Client: The target is a VTC domain-containing protein from Bacteroidota.

Target sequence: MEKLNNILNQFNPISLKEMDRVKLQNRTDTKFVFEAYLLPIILNDIKDFYAVLEINGKRTNSYQTLYYDTKNLNCYLQHHNGKTNRIKIRFRKYIESDLNYLEIKLKNNKERTIKSRKKIETIETLLSLKSKNFIEDNSFYKSENLFPVLWNKFNRITLTHKTKNERLTIDLNLNFKSYSSNLESNIPHIIIAEVKQEKASVSSDFIQVIKKYHVRKSGMSKYCIGTALLNKDIKSNNFKERILKINKLKNVTRISA

Starting minibinder: MTEEFERLVEEGFRIIEALKKSTDPEERERLRAEKEAVRAKLVALPGQSEENRLAAYNAALNQ

Consultant: Every structure and binding outcome here comes from computation, not measurement.

Client: In the first trial, is this binder improved by G12A+K20Q+K35R?

Consultant: It appears not; predicted binding worsens. In the parent, the best design so far, G12 grazes target F140, K20 hydrogen-bonds to the backbone of target K115, and K35 to those of E136 and S139. The variant cannot be placed reliably, so the responsible replacement is unknown.

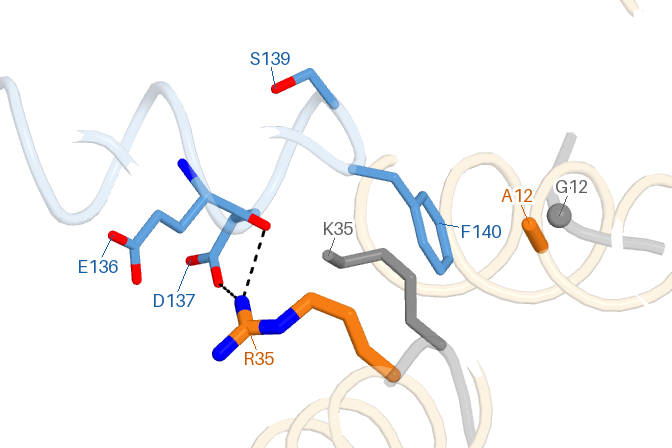
K35R and G12A near target E136, D137, S139 and F140, with old side chains gray, new ones orange and target residues blue. Only one of the repeated predictions is pictured each time, with dashes for its possible hydrogen bonds; the description keeps to bonds found in a majority of the models.

Client: Say we engineer E10W+R32K. Gain, loss, or no real change?

Consultant: A predicted loss, with no dependable pose. The parent's E10 hydrogen-bonds to target N108 and pairs with R112, while R32 pairs with target D137. Tryptophan cannot form a salt bridge and lysine has less reach than arginine, so either might matter.

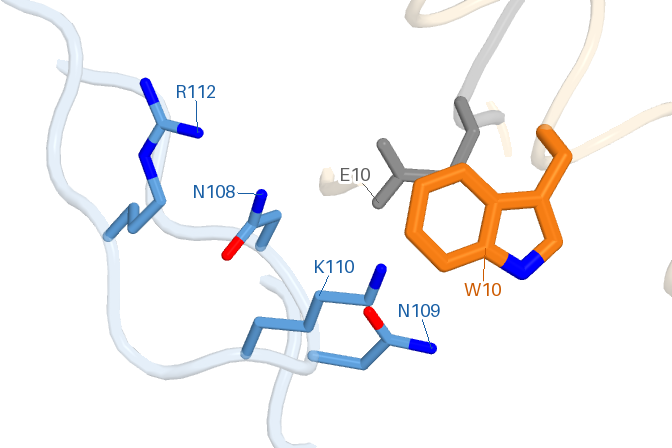
E10W near target N108, N109, K110 and R112.

Client: Up, down, or flat: binding after G12W?

Consultant: Far down, as modelled. G12, in the first helix, sits just beside target F140. The variant's placement is uncertain, but there may be no room for a large ring.

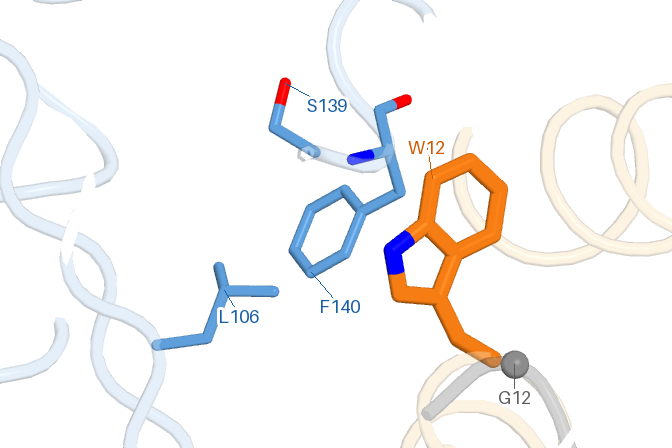
G12W near target L106, S139 and F140.

Client: Can you tell me how binding shifts, if at all, with A60L?

Consultant: The prediction shifts downward. A60, in the binder's terminal loop, has no lasting target contact and the variant finds no clear pose, so contacts don't explain this.

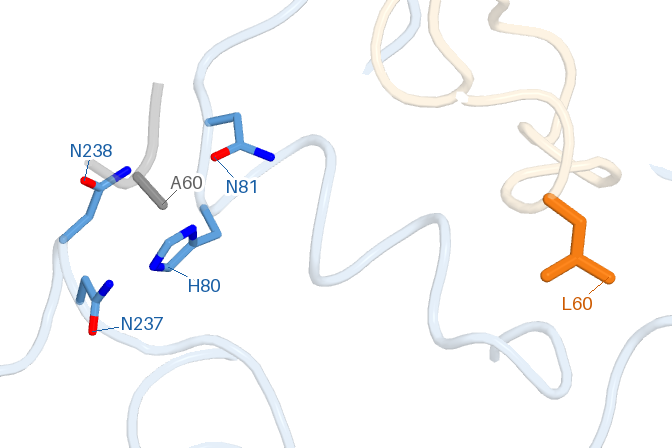
A60L, laid onto the parent's pose, near target H80, N81, N237 and N238.

Client: How does F13W+I16W bind compared with the parent?

Consultant: Much more weakly, by prediction. Both parent residues pack against target L106 and I114, with I16 also reaching F140. No trustworthy pose emerges; the tryptophans may overfill this hydrophobic patch.

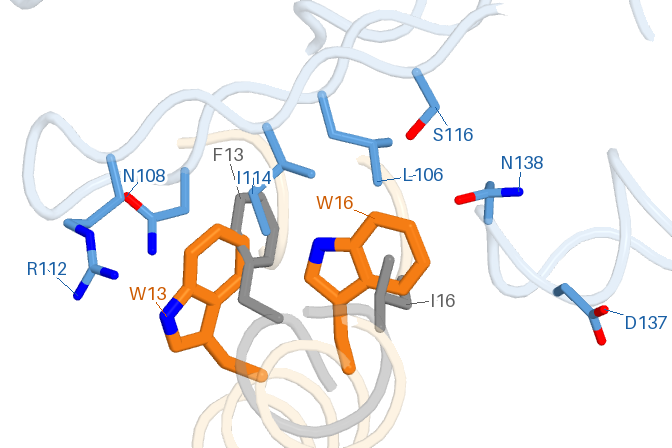
I16W and F13W near target L106, R112, I114 and N138.

Client: After V9F+L54F+A60G, does the binder bind more or less avidly?

Consultant: More avidly, the model suggests, and this becomes the parent. V9 only brushed the target, whereas F9 lies against its N85, I87, L106, N108 and F140 in a shifted pose. Loop residue F54 newly meets target N74, while G60 makes no steady contact. Either ring may help by filling unused space.

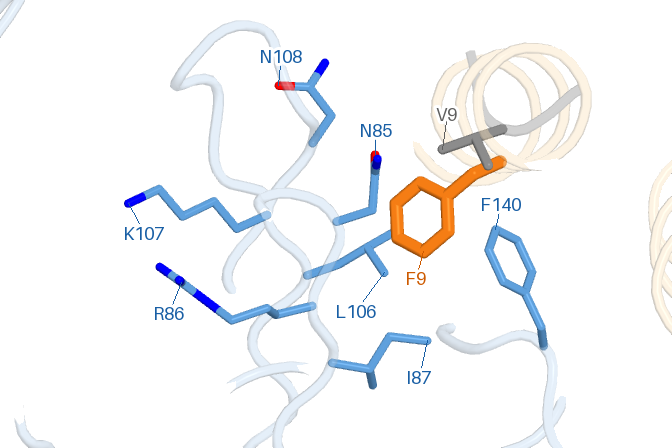
V9F near target N85, I87, L106, N108 and F140.

Client: Is this binder improved by F9W?

Consultant: It appears so in the prediction, and W9 is carried forward. It retains the phenylalanine's packing, adds target R86, and hydrogen-bonds to N85 and the K107 backbone. A broad ring with a hydrogen-bond donor seems to suit this partly polar site, although the pose shifts and binder K20 loses its bond to target K115.

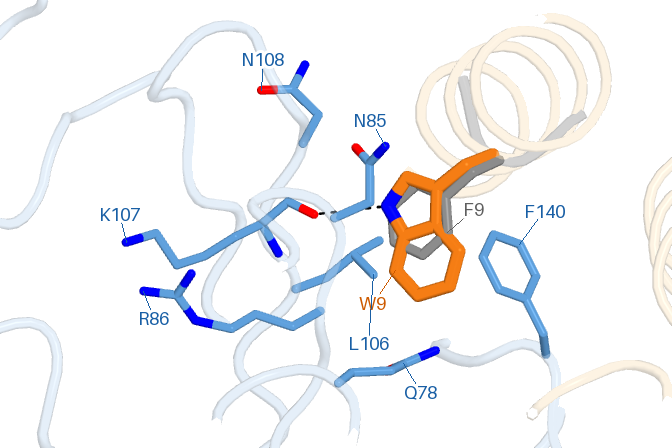
F9W near target N85, R86, L106, K107 and F140.

Client: Say we introduce I16A+K20Q+Y57F. Gain, loss, or no real change?

Consultant: A large predicted loss. I16 rested on target N138, S139 and F140, but alanine scarcely reaches the surface. Q20 still bonds to target S116 but leaves I114, and F57 lacks the tyrosine's contact with target N72. Lost packing is a plausible cause, though no replacement is isolated.

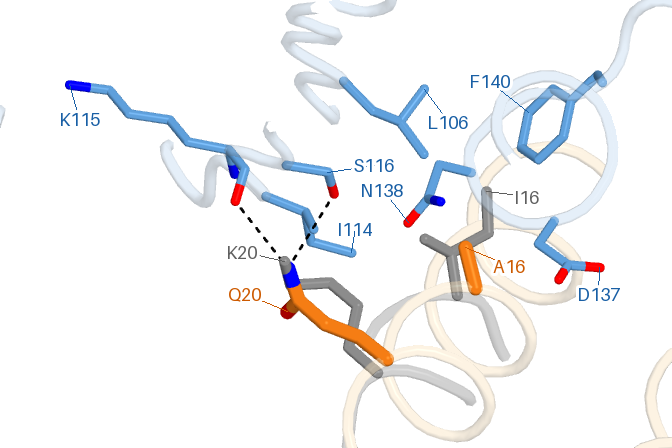
I16A and K20Q near target I114, K115, S116, N138 and F140.

Client: Up, down, or flat after F13W+K20Y+E50K?

Consultant: Sharply down, computationally. In a shifted pose, W13 leaves target R112 and I114 for N85, I87 and F140, and binder W9 loses much of its packing there. Y20 adds contact with target N138, and K50 loses a faint one with K235. The two tryptophans may be competing for one site.

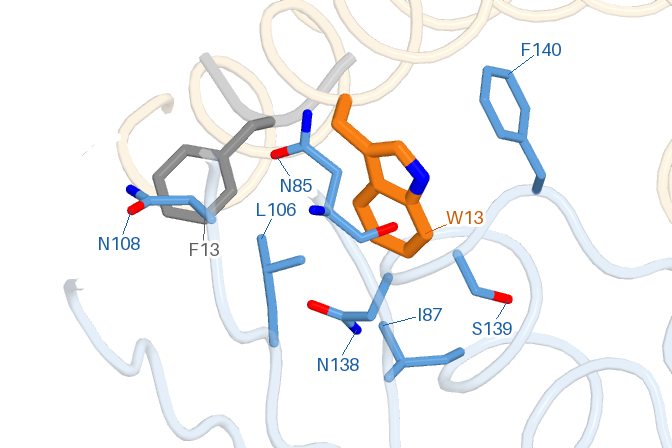
F13W near target N85, I87, L106 and F140.

Client: How does binding shift, if at all, with W9H+F13Q?

Consultant: It is predicted to fall steeply. H9 holds only target N85, losing L106, F140 and their neighbours. Q13 bonds to target N108 but gives up K107 and R112. Polar bonds apparently cannot make up for the larger rings' packing.

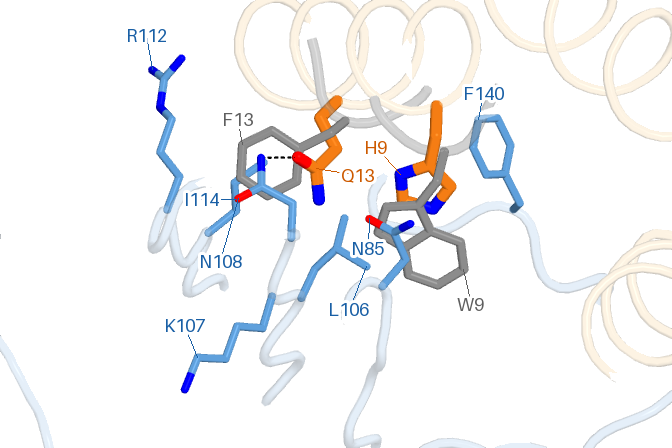
W9H and F13Q near target N85, L106, N108, I114 and F140.

Client: Describe how R28F+R39K+L42K binds compared with the parent.

Consultant: Far more weakly, in the model, with no settled pose. On the parent's second helix, R28 pairs with target D137, while R39 and L42 cover F140. Removing a salt bridge or putting charge against that ring could each be costly.

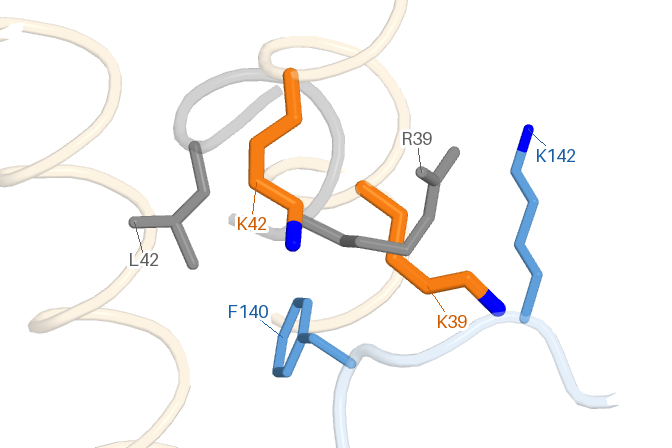
R39K and L42K near target F140 and K142.

Client: After R14W+E36H, is binding more or less avid?

Consultant: Apparently neither; predicted binding is about the same, so the parent stays. R14 had no steady contact and E36 only skimmed target K142. Neither new side chain engages the target.

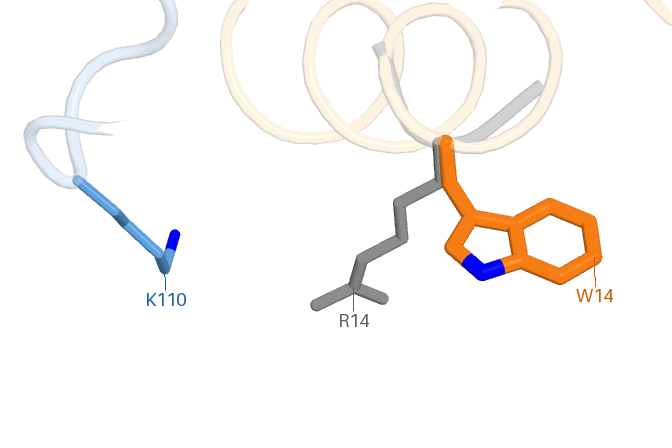
R14W near target K110.

Client: Is the binder improved by E50R?

Consultant: It appears not; the prediction hardly changes. This loop glutamate just brushed target K235, and arginine finds no partner, so charge here seems unimportant.

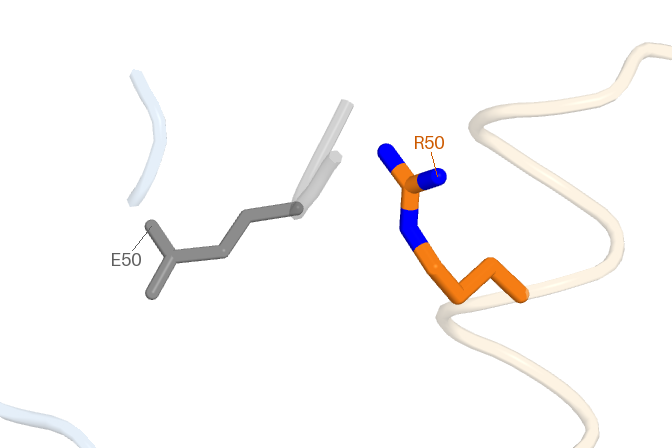
E50R, with the old binder laid onto the new pose and no target residue close enough to draw.

Client: Say we make N52D+R53P. Gain, loss, or no real change?

Consultant: A predicted gain, giving a new parent. Neither loop position held the target before. Now D52 hydrogen-bonds to target N72 and P53 packs against Y141. The pose shifts, and the binder's E50 and Y57 backbones bond to target N145 and K83. Proline may stiffen the loop helpfully, but the credit can't be divided.

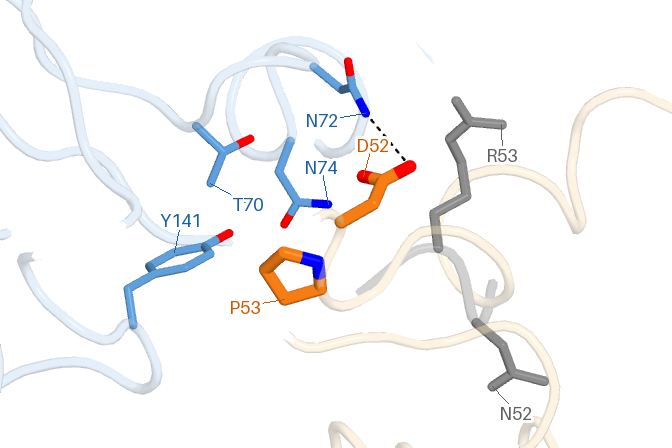
R53P and N52D near target T70, N72, N74 and Y141.

Client: Up, down, or flat after F13Y+K35L+N58D?

Consultant: Down, by prediction. Y13 keeps most of the phenylalanine's packing and bonds to the target T113 backbone, while D58 gains a bond to target Q78. However, L35 cannot hydrogen-bond to the backbones of target E136 and S139 as lysine did, and binder E17 loses its salt bridge to target R112. Those losses may outweigh the gains.

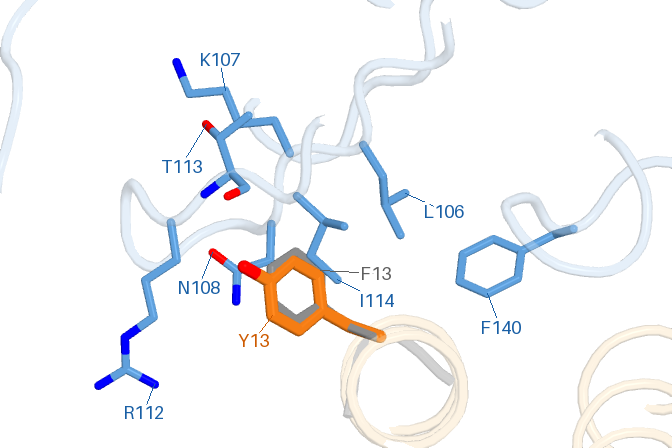
F13Y near target L106, R112, T113 and I114.

Client: Can you tell me how binding shifts with W9Y+F54S?

Consultant: Upward, as computed, and both are carried forward. Y9 covers less than tryptophan but keeps target N85, N108, F140 and the bond to the K107 backbone. S54 trades packing on target N74, F140 and Y141 for hydrogen bonds to Q78 and the N85 backbone. Binder F5 and E6 also reach N85, though Y57 leaves it. A small polar residue may seat the loop better.

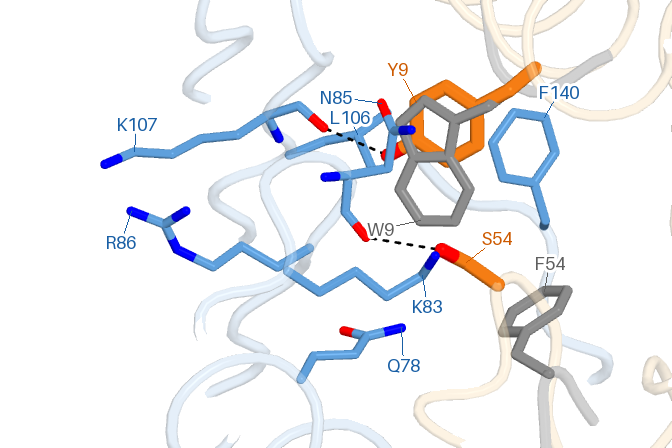
W9Y and F54S near target Q78, N85, K107 and F140.

Client: How does F13E+A55F compare with the parent?

Consultant: It is expected to bind more weakly. E13 bonds to target N108 but loses K107, R112 and T113, and puts a charge against hydrophobic L106 and I114. F55, like the alanine, only grazes target K83, so position 13 is the likelier cause.

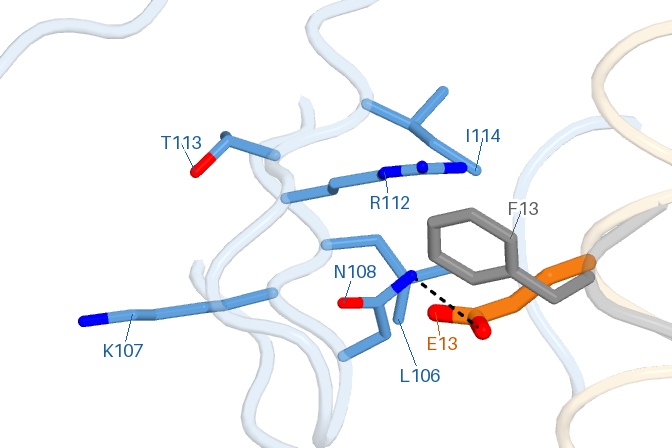
F13E near target L106, N108, R112 and I114.

Client: After Y9V+D52N+G60A, more or less avidly?

Consultant: Much less avidly, the prediction says. All three restore starting residues. V9 touches only target N85, losing the ring's wider packing and backbone bond. N52 exchanges bonds to target T70 and N72 for one to Y141, and A60 stays out of contact. The loss fits a need for a ring at 9, though position 52 may contribute.

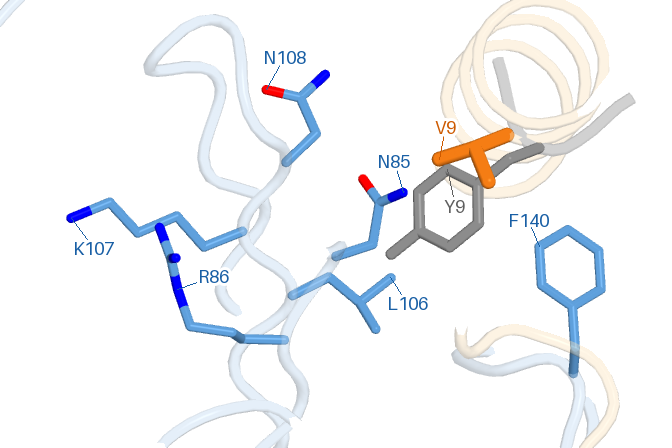
Y9V near target N85, K107, N108 and F140.

Client: Which design is best overall?

Consultant: The one carrying V9Y+N52D+R53P+L54S+A60G, predicted to bind far better than the start, with a confidently modelled interface.

Final sequence: MTEEFERLYEEGFRIIEALKKSTDPEERERLRAEKEAVRAKLVALPGQSEEDPSAAYNAGLNQ

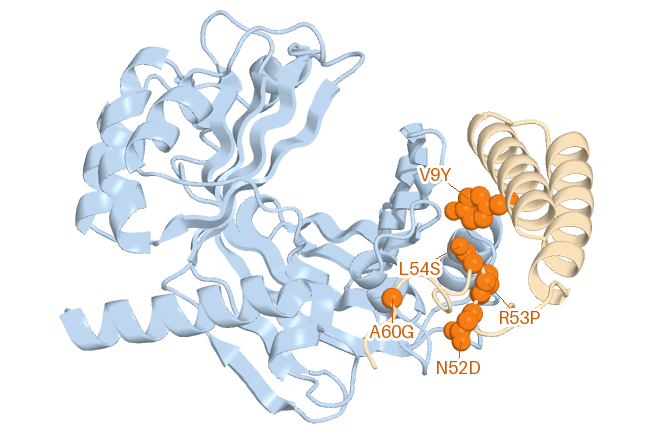
The final complex, with the target pale blue, the binder pale orange and side chains that differ from the start as orange spheres.

Client: What does this target want from a binder?

Consultant: The predictions favor hydrophobic packing from the first helix onto target L106, I114 and F140. Position 9 suits a large aromatic that can donate a hydrogen bond, tryptophan or tyrosine. They favor keeping F13 and I16, although alternatives appear only alongside other replacements, and keeping glycine at 12.

Around that core, the best model has binder E10 bonding to target N108, E17 pairing with R112, R28 and R32 pairing with D137, K35 holding the target backbone, and R39 and L42 covering F140. In the loop, it has D52, P53 and S54 against the target's polar surface around N72, N74 and Q78.

The predictions argue against bulk at 12, leucine at 60, and combinations that shrink or overfill the core or strip its surrounding polar bonds. The replacements tried at 14, 36 and 50 make little predicted difference.